# Reading a nanobody interface with dihydroneopterin aldolase

The starting design is a 125-residue nanobody that the modelling cannot place on its target with any confidence. That target is dihydroneopterin aldolase from unclassified Betaproteobacteria, possibly just one domain of it. All structures and binding effects here are computed estimates that only experiments could confirm.

Target sequence: MSLLTTKEFTDCRCIFFDELELSARIGVHPEEQNRTQKILVWLKLYLPQKNASSPSDNIKHVLDYDNVRAGITAIVSERHFYLQETLIDKIAAFCIELRNIKAVEVKIAKVEAYENCKAVGIEVIKWK

Starting design: QVQLVESGGGSVQAGGSLRLSCAASGQIFRIKQTGWFRQAPGKEREGVAALLGGGILTYYADSVKGRFTVSLDNAKNTVYLQMNSLKPEDTALYYCAAAYEIDSEFNYEDEYDYWGQGTQVTVSA

Backbone model:
């Protein structure tokens, strides 16, 4: 579901990452220690439309997806996170501090936790 | 308000090293990005290096990659620019800049909210 369908965000554009696959050291269980596991990250960044593009088709002042991806990758790789809550809060804090961002939606999920469950995770929304 | 003070400039022969410091004071907890810029005589000011998100990411201009290193000392609220293997073309007035938001492009000077006075670096052949 997109915030673009809400009144507060009618003049916004959404930039997204869908299923960003990363290797994370994460979890409290003994079998999760000293190893990485696959996680998936979903990200939606909401920007006012007047600030989301360049009128001259110039990359200056446009959100650089490579920097966003690099920042998230660096956060995930920084250390072992015992809780998904801790990791997602750091990701959201980085994203909400990006220039011209009005809101961010982040979802992360472990996909190797259970044989009978595709994924278990957490999702947050943060407003500037 | 934030105040930025650069130091460490000077004269050095080609191949030498200098370390610039940028000390920040005031409402420094709001700073999310710090950058180094330089301006040679008769040229536009250009981005040299940047720290984003408390050092999560570092960026360098192609002309200085492998020679310059930017770092942060949180205890002293000071950003450093270590400049090694200096060349005459590195001669410039070097500025420290800070922003309250993380910018997608580190080298766009109008994305920075506060600027230092600059420190001169001169590299002789």
């Amino acid at each position: 579901m997109s915030l673009l369908t809400t009144k507060e965000f009618t003049d916004c554009r959404c930039i997204f990452f869908d299923e960003l696959e990363l290797s994370a050291r994460i979890g409290v269980h003994p079998e999760e220690q000293n190893r990485t596991q696959k996680i998936l990250v979903w990200l939606k960044l909401y920007l006012p439309q007047k600030n989301a593009s360049s009128p001259s088709d110039n990359i200056k002042h446009v959100l650089d997806y490579d920097n966003v991806r690099a920042g998230i990758t660096a956060i995930v790789s920084e250390r072992h996170f015992y809780l998904q809550e801790t990791l997602i809060d750091k990701i959201a804090a980085f994203c909400i501090e990006l220039r011209n961002i009005k809101a961010v939606e982040v979802k992360i999920a472990k996909v190797e936790a259970y044989e009978n469950c595709k994924a278990v995770g957490i999702e947050v929304i943060k407003w500037k | 308000q934030v105040q930025l003070v650069e130091s460490g400039g000077g004269s050095v022969q080609a191949g030498g090293s200098l370390r610039l410091s940028c000390a920040a004071s005031g409402q420094i907890f709001r700073i999310k990005q710090t950058g180094w810029f330089r301006q040679a005589p008769g040229k536009e000011r250009e981005g040299v290096a940047a720290l984003l998100g408390g050092g999560i990411l570092t960026y360098y201009a192609d002309s200085v990659k492998g020679r310059f290193t930017v770092s942060l000392d949180n205890a002293k609220n000071t950003v450093y620019l270590q400049m090694n293997s200096l060349k005459p073309e590195d001669t410039a007035l070097y500025y420290c800049a800070a922003a309250y938001e993380i910018d997608s492009e580190f080298n766009y000077e109008d994305e920075y909210d506060y600027w230092g006075q600059g420190t001169q670096v001169t590299v002789s052949a």

Residues are numbered sequentially along each chain, without an antibody numbering scheme. Every substitution is in the nanobody, and each design is compared with the parent sequence, the best one so far.

## The middle of CDR3

What verdict would you give Ser104Val for predicted binding? Neutral: it stays about level. Valine replaces a small polar side chain with a small hydrophobic one, but neither version has a reliable pose to interpret. Serine stays.

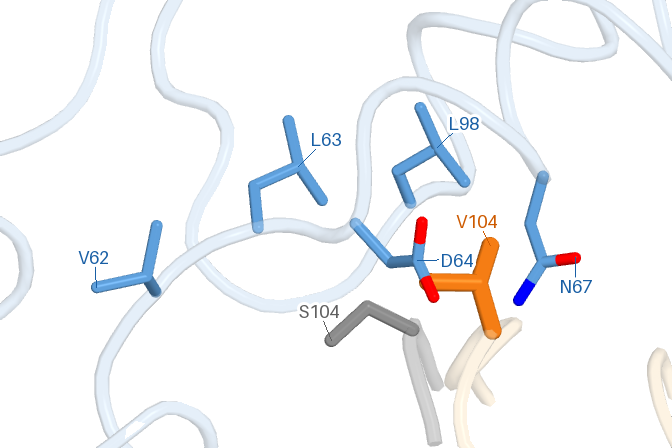
Ser104Val near target Leu63, Asp64 and Asn67, with the old side chain gray, the new one orange and target residues blue. Only one of the repeated predictions is pictured each time, with dashes for its possible hydrogen bonds; the discussion ignores those that don't recur across predictions.

Does Ser104Arg leave predicted binding unchanged? No, it goes down. A long, charged side chain may suit this position poorly, but the placement is too uncertain to say why. The substitution is dropped.

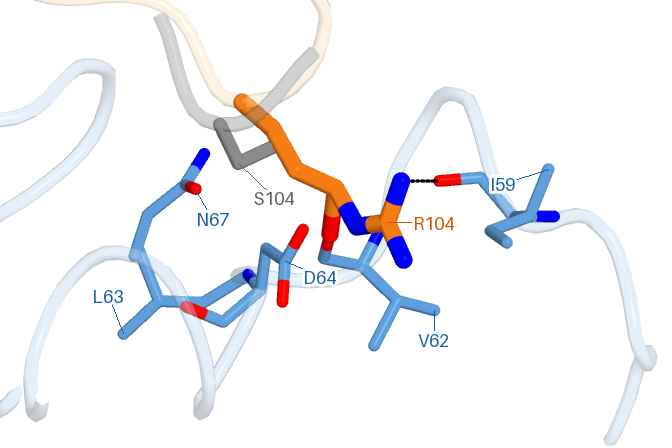
Ser104Arg with target Val62, Leu63, Asp64 and Asn67.

Suppose Asp103Thr is introduced. What happens to predicted binding? It increases, and this design becomes the parent sequence. Removing the negative charge comes with a credible pose, yet Thr103 makes no lasting contact with the target, so any benefit is presumably indirect.

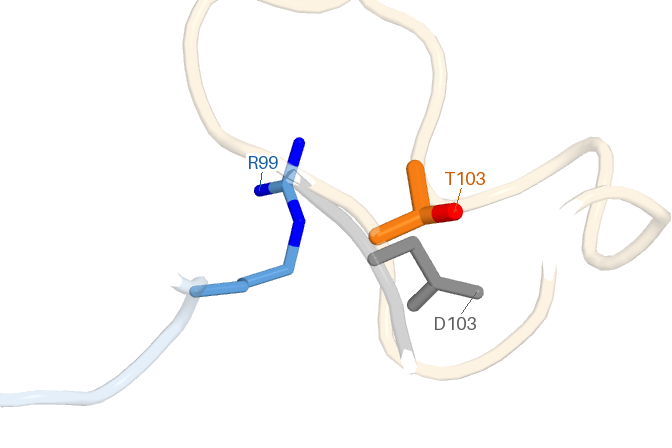
Asp103Thr with target Arg99.

## CDR2 and CDR3 together

Would Leu57Pro, Tyr59Phe and Glu101Arg together count as affinity-maturing in the model? No, they sharply erode predicted affinity and are discarded.

In the parent sequence, CDR2's Leu57 rests against target Ala70, Gly71 and Phe94, while Tyr59 touches and hydrogen-bonds to target Asn67. CDR3's Glu101 forms salt bridges with target Arg99 and Lys128. The variant has no dependable pose. Proline constrains the backbone, phenylalanine lacks tyrosine's hydroxyl, and arginine brings positive charge toward two positive residues. Any of these could contribute, and none can be singled out.

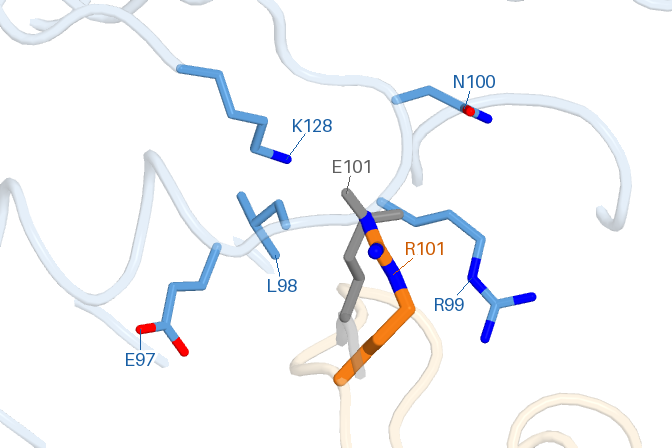
Glu101Arg with target Glu97, Arg99 and Lys128.

Is Ser104Pro predicted to strengthen or weaken the complex? It weakens it greatly and is set aside. Ser104 lies against target His61 and makes a backbone hydrogen bond to target Asn67, whereas the proline variant cannot be placed reliably. Proline lacks an amide hydrogen and restricts backbone angles, so it may disturb the shape of the loop.

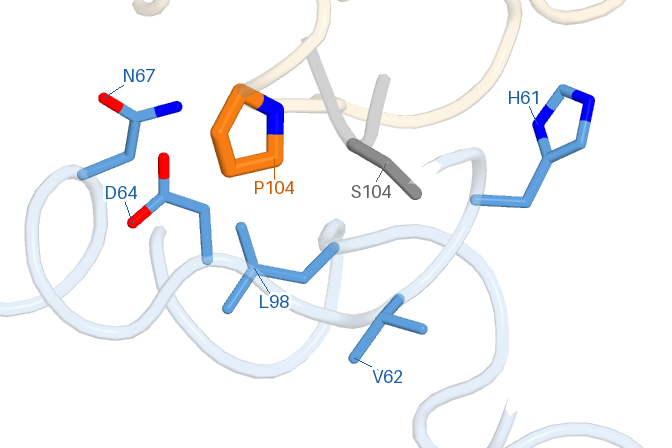
Ser104Pro laid onto the earlier design's pose, with target His61, Asp64 and Asn67.

For the variant combining Leu57Tyr, Tyr59Glu and Tyr108Trp, which way does predicted binding move? Steeply downward, so the parent sequence stands. The substitutions enlarge Leu57 beside target Ala70 and Gly71, put a charge in place of the ring at target Asn67, and enlarge CDR3's Tyr108, which leans on target Lys60 and His61. The pose becomes uncertain, and the three effects cannot be separated.

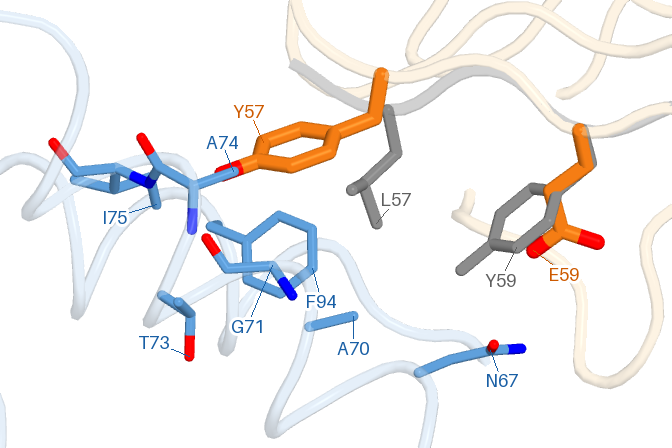
Leu57Tyr and Tyr59Glu laid onto the earlier design's pose, with target Asn67, Ala70, Gly71 and Phe94.

## Along the CDR3 loop

How would you judge Ser104Phe for predicted binding? Very favourably: it rises greatly, and this becomes the parent sequence.

Serine's contact with target His61 and its backbone bond to Asn67 give way to a ring nestled among target Leu63, Asn67, Val68, Phe94 and Leu98. Filling this largely hydrophobic patch probably explains the gain. It would also fit the earlier designs, since valine is shorter and arginine is charged, although both were tried in a different parent sequence.

The surrounding contacts shift too. Nanobody Ile56 now meets target Gly71 and Phe94, and nanobody Glu105 no longer sits near the like-charged target Asp64. Nanobody Tyr108 and Asp110 lose their contacts with target His61.

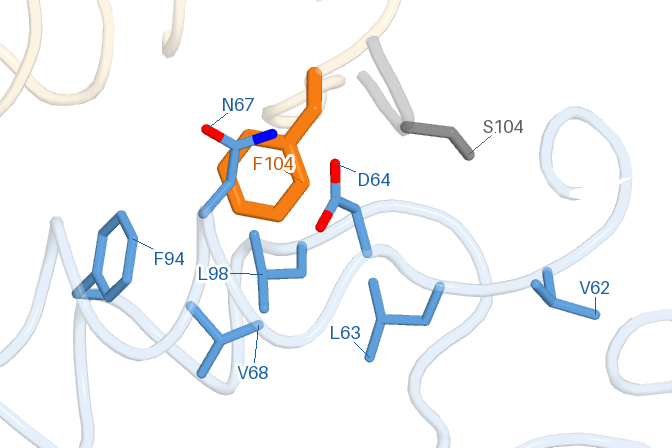
Ser104Phe with target Leu63, Asn67, Val68, Phe94 and Leu98.

Do Thr103Asp, Asn107Asp and Glu111Ile together leave predicted binding as it was? No, it goes up, and all three are carried forward.

Unlike threonine, the restored Asp103 forms a salt bridge with target Arg99. Ile111 gives up glutamate's salt bridge to that arginine but keeps the backbone hydrogen bond, and nanobody Asp113 also loses its bridge to Arg99. Position 107 makes no stable contact before or after. The arginine thus changes acidic partners, but no single substitution can take the credit. Since removing Asp103 helped earlier, its value may depend on the rest of the loop.

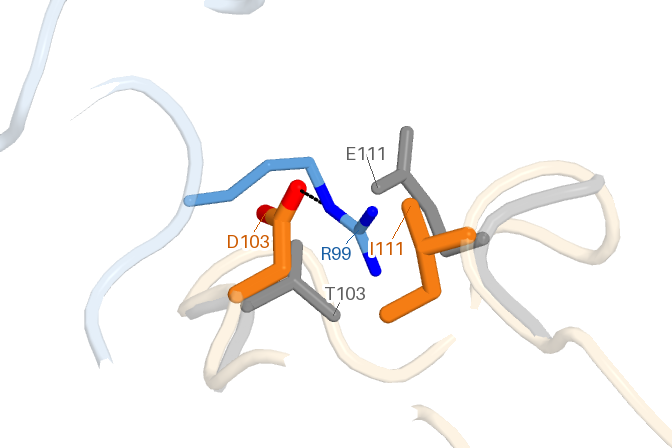
Glu111Ile and Thr103Asp with target Arg99.

If Tyr100Lys is introduced, what happens to predicted binding? It stays about the same. Neither the ring nor the positively charged lysine engages the target consistently, which may be why so different a side chain is tolerated. Tyrosine is retained.

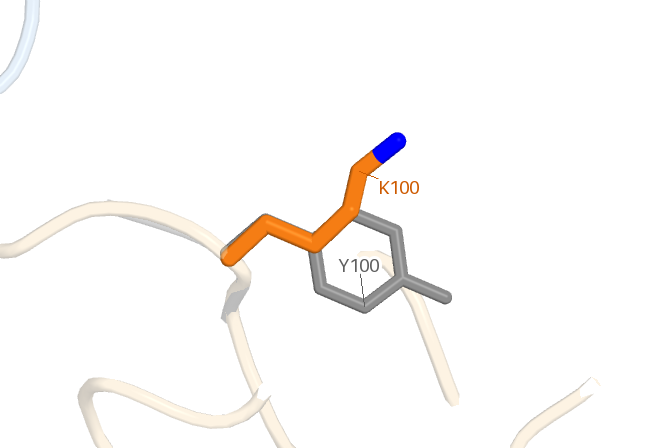
Tyr100Lys, with no target residue close enough to be drawn.

Would Ile102Phe be expected to mature affinity? No, predicted affinity declines, and isoleucine stays. Both residues press against target Phe94, Glu97 and Leu98, and both make backbone-to-backbone hydrogen bonds with target Glu97 and Arg99. The unchanged contacts do not explain the loss, though the larger ring may fit less comfortably.

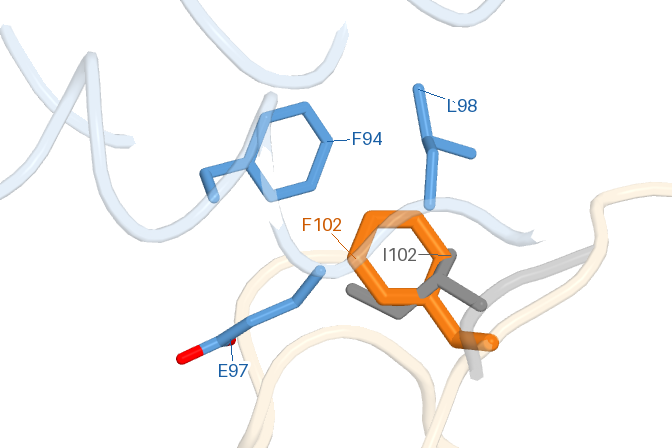
Ile102Phe with target Phe94, Glu97 and Leu98.

## Positions across the three loops

Should Ile28Thr strengthen or weaken the modelled complex? It does neither to any clear degree. This CDR1 position has no persistent target contact with either side chain, so making it more polar probably alters little at the interface. It is not adopted.

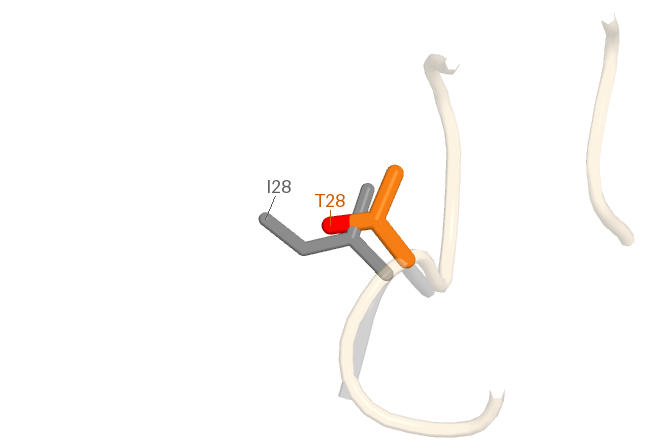
Ile28Thr, with no target residue close enough to be drawn.

For the Phe106Trp variant, what is the direction of any change in predicted binding? There is no clear shift. Although only two places from Phe104 in CDR3, neither ring settles against the target, so the extra aromatic surface apparently goes unused. Phenylalanine stays.

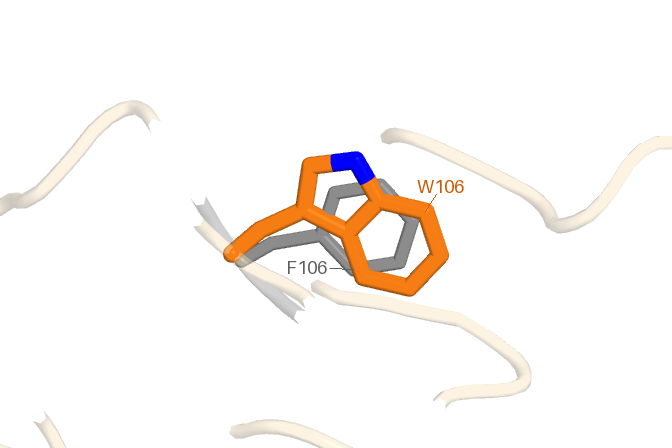
Phe106Trp, with no target residue close enough to be drawn.

What is your verdict on Tyr108Thr for predicted binding? Neutral, so the parent sequence is kept. Tyr108 now only grazes target Lys60, and the shorter threonine holds no contact. Such a marginal touch seems cheap to lose.

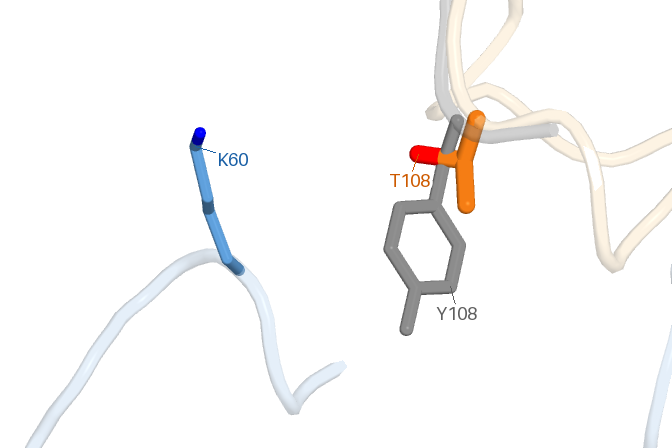
Tyr108Thr with target Lys60.

Does Leu57Tyr on its own leave predicted binding unchanged? No, it falls sharply, and leucine stays.

Leucine lies against target Ala70 and Gly71, but tyrosine keeps only Ala70. Its CDR2 neighbour Ile56 also loses target Gly71 and Phe94. Alanine and glycine leave a shallow helix surface that allows close approach, and the bulkier ring plausibly pushes the loop off it. This substitution may therefore have contributed to the earlier loss with Tyr59Glu and Tyr108Trp.

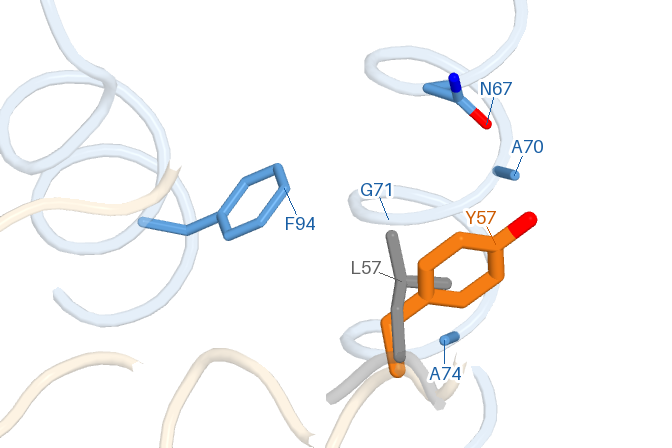
Leu57Tyr with target Ala70, Gly71 and Phe94.

Suppose Asp110Glu is made in CDR3. How does predicted binding respond? It holds roughly steady. The acid grows by one carbon and still has no regular target partner. Nanobody Tyr108 gains a hydrogen bond to target Lys60, without evident benefit, and the substitution is not kept.

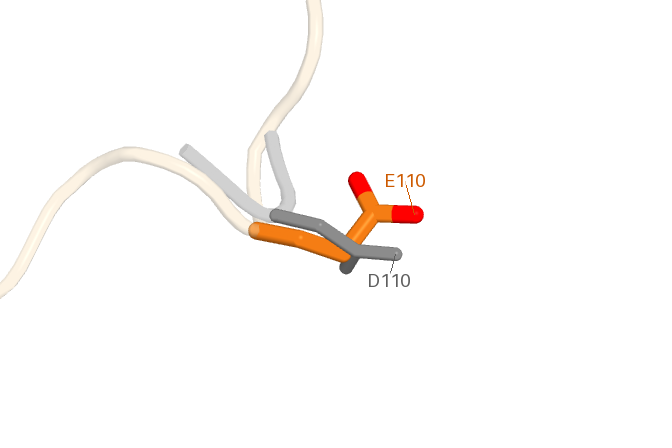
Asp110Glu, with no target residue close enough to be drawn.

Would Tyr108Ser qualify as affinity-maturing in the model? No, predicted affinity stays about flat, and tyrosine remains. Like threonine, serine gives up the faint touch on target Lys60, again suggesting that this ring contributes little.

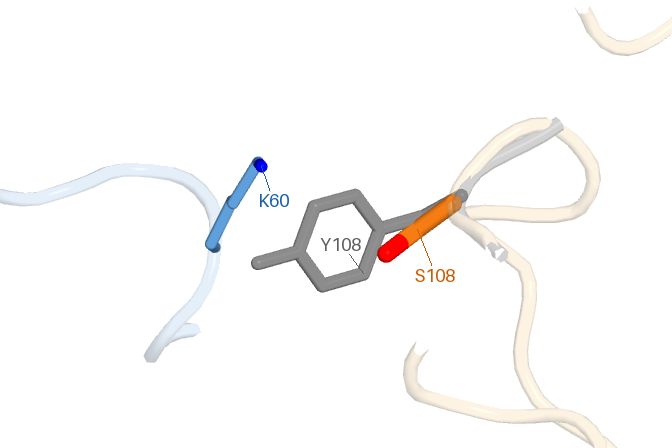
Tyr108Ser with target Lys60.

## The whole interface

The best design carries Ser104Phe, Asn107Asp and Glu111Ile, with position 103 back at its original aspartate. It is predicted to bind far better than the starting design, and its interface is modelled with confidence.

Final design: QVQLVESGGGSVQAGGSLRLSCAASGQIFRIKQTGWFRQAPGKEREGVAALLGGGILTYYADSVKGRFTVSLDNAKNTVYLQMNSLKPEDTALYYCAAAYEIDFEFDYEDIYDYWGQGTQVTVSA

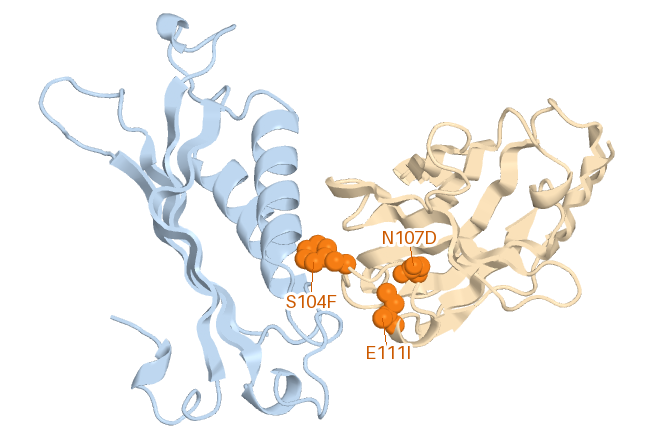
The final complex, with the target pale blue, the nanobody pale orange and side chains that differ from the start as orange spheres.

The predictions favour a hydrophobic centre with well-matched side chains. Nanobody position 104 does best with phenylalanine among target Leu63, Val68, Phe94 and Leu98, while position 102 prefers isoleucine to a ring. In CDR2, aliphatic Ile56 and Leu57 cover target Ala70, Gly71, Ile75 and Phe94 between them.

Polar partners surround that centre. Nanobody Glu101 and Asp103 pair with target Arg99, and Glu101 also reaches Lys128. Nanobody Lys32 pairs with target Glu97, and nanobody Tyr59 hydrogen-bonds to target Asn67. The backbone at nanobody position 102 bonds to target Glu97 and Arg99, and that at 111 to Arg99. These contacts look worth preserving, although their individual contributions are not isolated.

The predictions argue against tyrosine at nanobody position 57, phenylalanine at 102, and proline or arginine at 104. Positive charge at 101 and loss of the tyrosine at 59 are suspect, but appear only in combinations. Positions 28, 100, 106, 108 and 110 tolerate the substitutions tried, with no clear predicted gain.